Designing a minibinder against a Bacteroidota starvation-inducible DNA-binding protein

The target was a starvation-inducible DNA-binding protein from Bacteroidota, a member of the ferritin-like Dps family.

Target sequence: MKTNIGINEAGRKAVSDELAKLLADEFILYTKTRNAHWNIEGADFHTVHVFFESQYQQLEEVVDGVAERMRKIGHYAPATLTQFLQLTHLTEKLENGNNSQGYIKELLADHESIIMFLRGNITPFAEKYQDMGSSDYLTQLLETHEEMAWMLRAHLTK

Starting 84-residue binder: SKREKTIEKIAELIEDIAEQIKKVKEAAKQLEEAEEELAEAGDDDDDEDDAEVQVRATKHYLQRLKQDLVQLIIELIQELRKLQ

The predicted pose of the binder on its target:
Amino acid sequence: MKTNIGINEAGRKAVSDELAKLLADEFILYTKTRNAHWNIEGADFHTVHVFFESQYQQLEEVVDGVAERMRKIGHYAPATLTQFLQLTHLTEKLENGNNSQGYIKELLADHESIIMFLRGNITPFAEKYQDMGSSDYLTQLLETHEEMAWMLRAHLTK
Amino acid sequence: SKREKTIEKIAELIEDIAEQIKKVKEAAKQLEEAEEELAEAGDDDDDEDDAEVQVRATKHYLQRLKQDLVQLIIELIQELRKLQ
Repeated sequence: MKTNIGINEAGRKAVSDELAKLLADEFILYTKTRNAHWNIEGADFHTVHVFFESQYQQLEEVVDGVAERMRKIGHYAPATLTQFLQLTHLTEKLENGNNSQGYIKELLADHESIIMFLRGNITPFAEKYQDMGSSDYLTQLLETHEEMAWMLRAHLTK
Repeated sequence: SKREKTIEKIAELIEDIAEQIKKVKEAAKQLEEAEEELAEAGDDDDDEDDAEVQVRATKHYLQRLKQDLVQLIIELIQELRKLQ
């Protein structure tokens, strides 16, 4: 069945290509947040253990939503770990120990990189590709990531 | 015509490349500023954390923008070959 939703094939493909990059980043960020949850150590263990759990649960919903947005506009989502690693520009390397400050800085930077990507695509999705639905969806994700970033950043104040 | 559509696509790609170069330059400047702030942070841990996060975030974003630019150039080359 062809997708006849008022957006031409070129526009749907262009949007889909950007969503695939986003999906890869979201999946890597989700995995890194689970890593923080599993491997956190320190005096604040319980608090941040629970906090990281709440965040990867939110990211699980984000990952699903991005993949399904691709499906809604008529494209398959990438779904292999190899594809995600090829598409992401986030790194999996952790250079700090298992303490909360190291994890939080790493995750915060990833969220902010995604925020920049989202902000850079909101207008082109609406204007260049004529996909207001996907532009609005990115706007909602932008607000979600800004909230999650705020919660992370609040752990870094002294 | 096919040729006319190809020429129109080439014009679009050239415009897209120019815009992408502008984005790359802006992000590179942001990274430079963040690196300067990190070098100047001194003993203030809050300033150092802010600058460190900003450097990491901007590096990831810049790398994305650069790879997107490479892809646009590849597409332009492919379209140019259709006129030969």

The site covered the target's helical surface from Lys105 to Lys128, a neighbouring helix bearing Glu18 and Lys21, the loop around His89, and the C-terminus. The binder faced it mainly with helix 2. All structures and outcomes here were model predictions, and none was tested experimentally.

Each step was compared with the parent sequence, the best design up to that point. Substituted residues belong to the binder, and their contact partners to the target.

Step 1. D16Y+V53A+R56Q replaced Asp16 in helix 1, which paired with target Lys128, and Val53 and Arg56 in helix 2. Val53 rested against Lys105, Leu108 and Ala109, while Arg56 paired with Glu106 and touched Ala109. The variant ranked far lower and was dropped. It had no reliable pose, though giving up salt bridges and hydrophobic bulk together was a plausible cause.

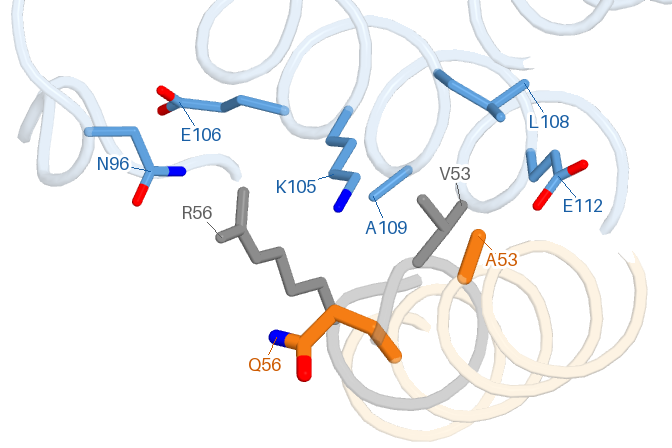
V53A+R56Q near target Lys105, Glu106 and Ala109, with old side chains gray, new ones orange and target residues blue. Each close-up shows one of several predicted models, with close polar atoms joined by dashes; the text goes by what most predictions agree on, which may be fewer bonds.

Step 2. D16E+R64N+D68N altered the Lys128 partner and two helix 2 residues. Arg64 paired with target Asp25, hydrogen-bonded to His89 and the Leu87 backbone, and lay against Lys21, His89 and Phe117. Asp68 paired with Lys21 but sat near like-charged Glu18. Binding was predicted to be worse, so the parent stayed. Glu16 kept its salt bridge and Asn68 hydrogen-bonded to Lys21, but Asn64 retained only packing on His89 and Phe117, probably being too short to reach polar partners.

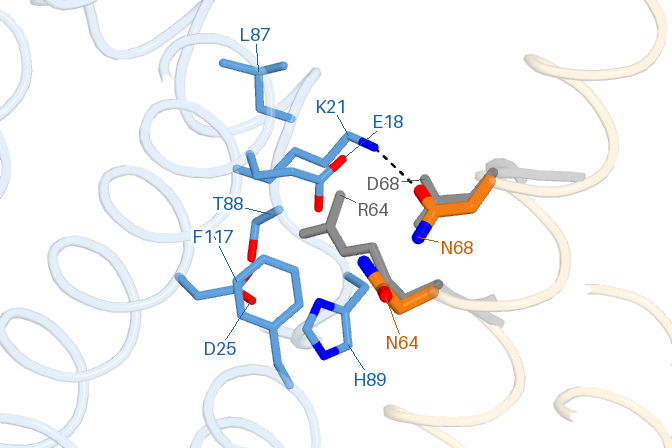
R64N+D68N beside target Glu18, Lys21, Asp25 and His89.

Step 3. A57M+Q67V changed helix 2 where Ala57 sat against target Ala109 and Glu112, and Gln67 hydrogen-bonded to His89. The pair was predicted to be severely damaging and was discarded. No dependable complex emerged. Methionine may have crowded a close approach between helices, and valine's side chain could not hydrogen-bond.

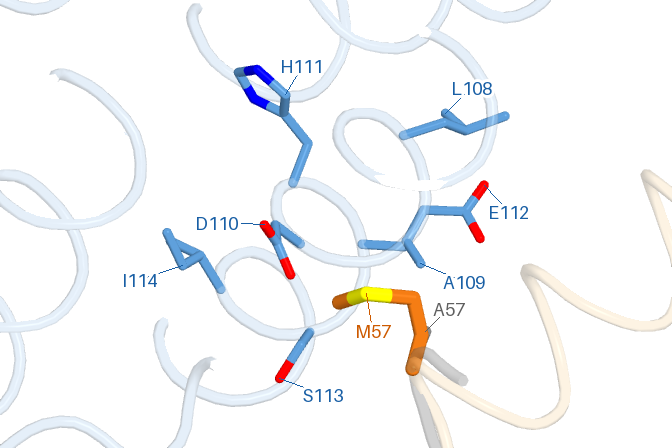
A57M overlaid on the parent's pose, near target Ala109, Glu112 and Ser113.

Step 4. D45E+Q63L+D68P replaced loop residue Asp45, paired with target Lys158; Gln63, which grazed His89; and Asp68, paired with Lys21. This design ranked far below the parent, which was retained. Glu45 lost steady contact, Leu63 added nothing, and Pro68 only brushed Lys21. Besides the lost salt bridges, proline may have distorted helix 2, since it lacks a backbone amide hydrogen.

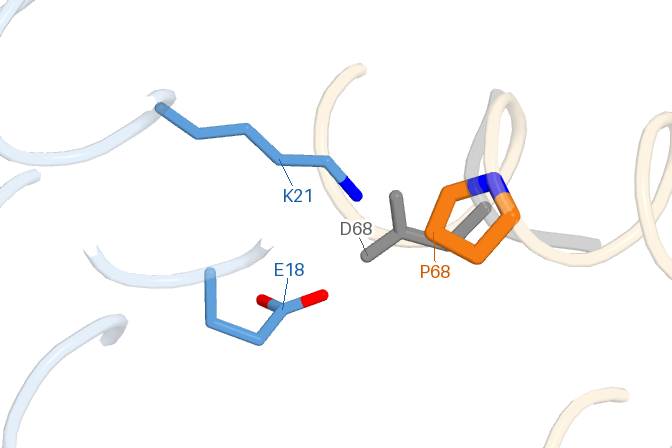
D68P beside target Glu18 and Lys21.

Step 5. V53L+A57V+Q67V enlarged the residues flanking target Ala109 and removed the glutamine bonded to His89. The variant was predicted to bind much worse and was set aside. It could not be placed with confidence. Crowding was again plausible, but Q67V, shared with step 3, could also have explained both results.

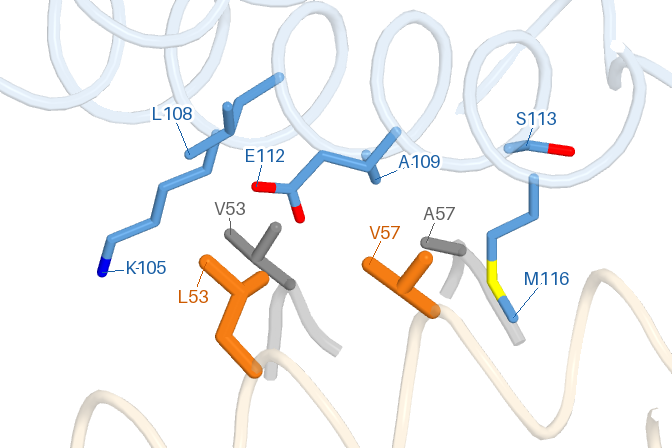
V53L+A57V facing target Lys105, Leu108, Ala109 and Glu112.

Step 6. D16R+Y61F+R64K changed the Lys128 partner, the helix 2 tyrosine lying on target Met116 and Phe117, and the arginine reaching Asp25 and the His89 loop. It ranked lower and was not kept. Phe61 preserved the packing. Lys64 held Asp25 and His89 but lost Lys21 and the Leu87 backbone. Arg16 scarcely met like-charged Lys128, although binder Glu19 took over that salt bridge, so the thinner network at position 64 may have mattered more.

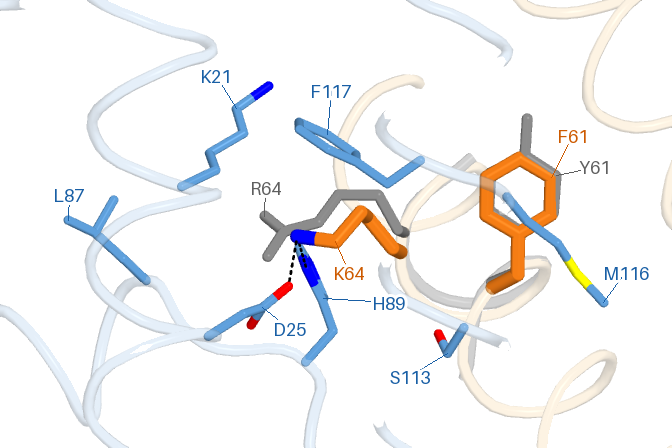
R64K+Y61F near target Asp25, His89, Met116 and Phe117.

Step 7. R56M+T58L+Q63K replaced Arg56, the partner of target Glu106, along with Thr58 and Gln63, which only skimmed Met116 and His89, respectively. The combination was predicted to be advantageous and became the parent sequence. Met56 lay against Lys105 and Ala109, Leu58 settled onto Met116, and Lys63 remained marginal. Binder His60 also gained a hydrogen bond to target Asp110. Added nonpolar contact probably outweighed the lost salt bridge, though no substitution was isolated.

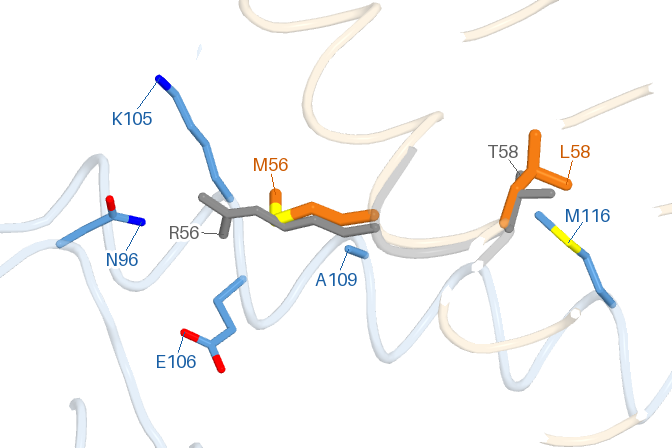
R56M+T58L near target Lys105, Glu106, Ala109 and Met116.

Step 8. L58M+R64Y exchanged the leucine on target Met116 and the arginine linking Asp25 with the Leu87 backbone. The pair was predicted to be tolerated, ranking about level, and the parent stayed. Met58 still covered Met116. Tyr64 kept the His89 and Phe117 packing and hydrogen-bonded to Glu18 and Asn121, apparently trading one polar network for a comparable one.

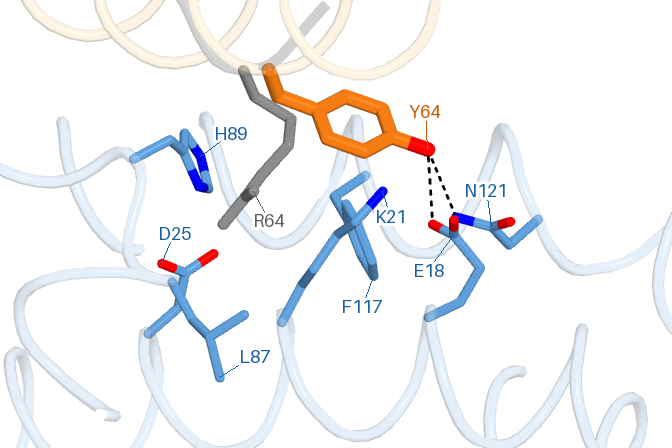
R64Y among target Glu18, Asp25, His89, Phe117 and Asn121.

Step 9. K63N+R64K shortened both Lys63, at the edge of target His89, and Arg64, the Asp25 partner. Predicted binding worsened, and neither was adopted. Asn63 made no lasting contact. Lys64 kept Asp25 and hydrogen-bonded to His89, but again lost Lys21 and Leu87, suggesting that positive charge alone could not replace arginine's broad guanidinium group.

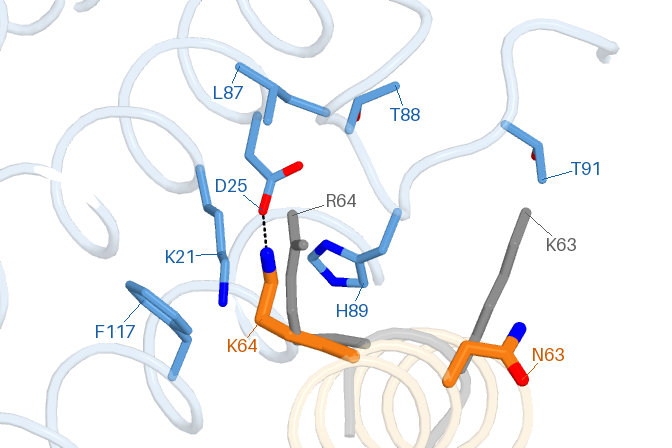
R64K+K63N near target Lys21, Asp25, Leu87 and His89.

Step 10. D49L+E52H+A57G removed the helix 2 acids paired with target Lys105, and the methyl group facing Ala109 and Glu112. The design ranked much lower and was abandoned. Leu49 touched Lys105 and Leu156, His52 had no stable partner, Gly57 made only glancing contact, and binder His60 lost its bond to target Asp110. Lost charge pairing and glycine's poor helix propensity both probably contributed.

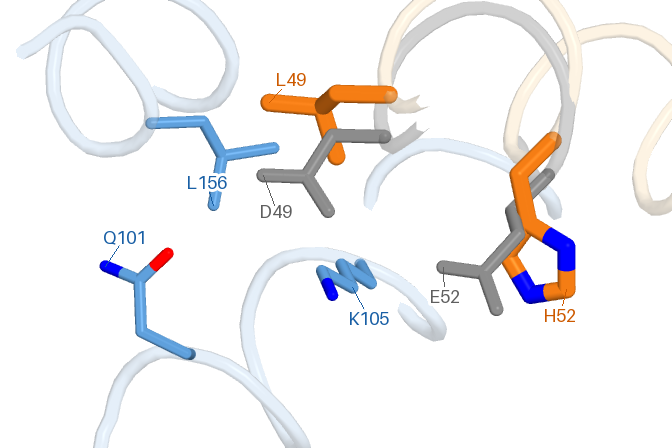
D49L+E52H near target Gln101, Lys105 and Leu156.

Step 11. V53F+Y61T+R64F changed the valine on target Leu108 and Ala109, the tyrosine on Met116 and Phe117, and the arginine paired with Asp25. Far worse binding was predicted, leaving the parent in place. With the pose uncertain, explanations were tentative: Phe53 may have been too bulky, Thr61 too small, and Phe64 lacked the hydroxyl that tyrosine offered.

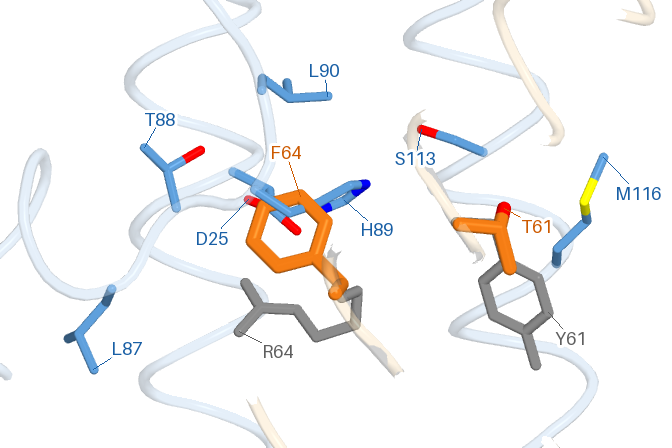
R64F+Y61T overlaid on the parent's pose, near target Asp25, His89 and Met116.

Step 12. D49A+L58K+Q67R replaced a partner of target Lys105, the leucine on Met116, and Gln67, by then only brushing Thr88 and His89. The variant ranked lower and went no further. Arg67 hydrogen-bonded to His89 and the Gln86 and Thr88 backbones, but Ala49 and Lys58 nearly lost contact. The gains on the loop apparently could not repay the lost salt bridge and hydrophobic packing.

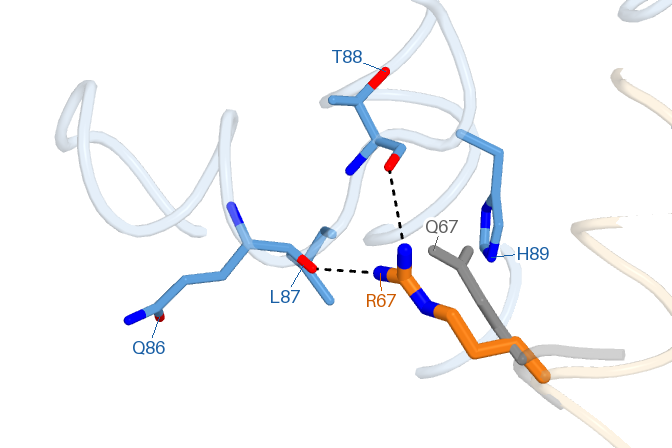
Q67R beside target Gln86, Thr88 and His89.

Step 13. V53A+Y61K+D68G altered the valine against target Leu108 and Ala109, the tyrosine over Met116 and Phe117, and the aspartate paired with Lys21. These substitutions were predicted to be highly damaging and were rejected. No trustworthy pose was found. Less nonpolar cover, a charge on the hydrophobic patch and a mid-helix glycine were all possible causes.

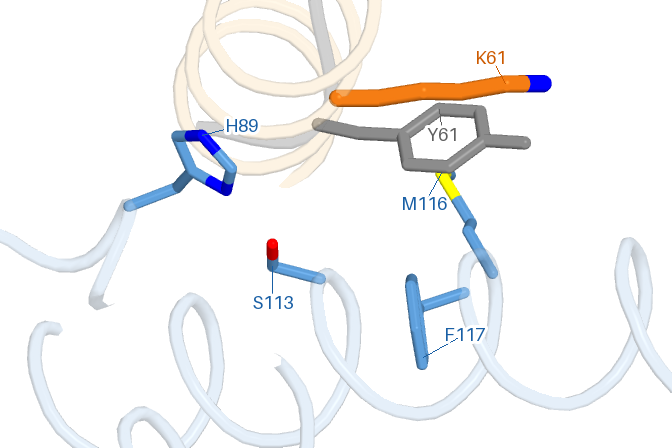
Y61K near target Ser113, Met116 and Phe117.

Step 14. D46E+H60R changed Asp46, which grazed target Leu156 and Lys158, and His60, which touched Leu90 and hydrogen-bonded to Asp110. The variant was predicted to bind better and became the parent sequence. Glu46 stayed peripheral. Arg60 formed salt bridges with Glu106 and Asp110 and hydrogen-bonded to the Glu106 backbone. Matching this acidic patch was the likelier source of the gain, despite like-charged target Lys32 nearby.

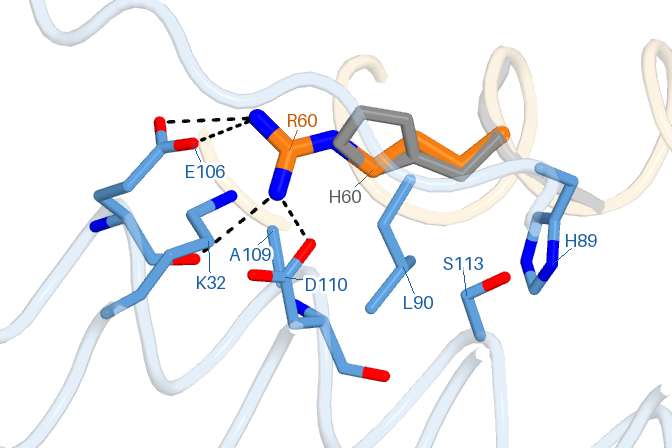
H60R among target Lys32, Leu90, Glu106 and Asp110.

Step 15. L38F+R64Y+D68K replaced Leu38 in helix 1, which had no steady target contact; Arg64, paired with Asp25 but close to like-charged Lys21; and Asp68, paired with Lys21 but close to Glu18. It ranked higher and was carried forward. Tyr64 hydrogen-bonded to Glu18 and Asn121 and lay against Glu18, Lys21, His89 and Phe117. Lys68 paired with Glu18, and binder Gln71 hydrogen-bonded to target Lys21. Because R64Y had appeared in a neutral pair at step 8, the gain may have depended on the charge reversal beside it. Contacts revealed no role for Phe38.

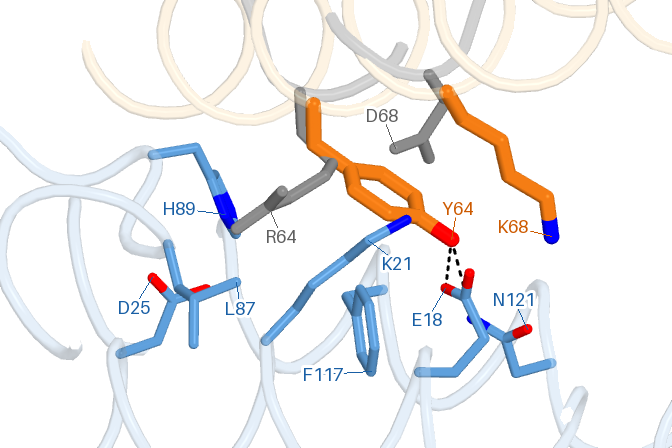
R64Y+D68K near target Glu18, Lys21, His89, Phe117 and Asn121.

The best design carried L38F+D46E+R56M+T58L+H60R+Q63K+R64Y+D68K. It ranked far higher than the start, with a confidently predicted interface.

Final sequence: SKREKTIEKIAELIEDIAEQIKKVKEAAKQLEEAEEEFAEAGDDDEDEDDAEVQVMALKRYLKYLKQKLVQLIIELIQELRKLQ

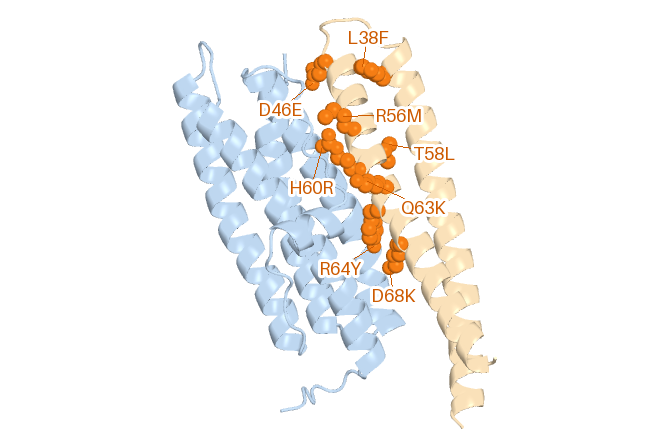
The final complex, with the target pale blue, the binder pale orange and side chains differing from the start as orange spheres.

The predictions favored a binder helix with a nonpolar centre and well-matched charges around it. That meant compact Val53 and Ala57 around target Ala109, methionine at 56, leucine or methionine at 58 on Met116, and an aromatic ring at 61 over Met116 and Phe117. Acids at binder positions 49 and 52 suited target Lys105, and one at 16 suited Lys128. Arginine at 60 matched Glu106 and Asp110. Position 64 favored a large side chain able to both pack and hydrogen-bond, either arginine or tyrosine, with the best design combining tyrosine and a lysine at 68 facing Glu18.

The predictions disfavored resizing binder positions 53 or 57, putting lysine at 58 or 61, using asparagine or lysine at 64, removing the acids facing target Lys105, and introducing glycine or proline into helix 2. Since every step combined substitutions, these preferences remained inferences from groups of changes.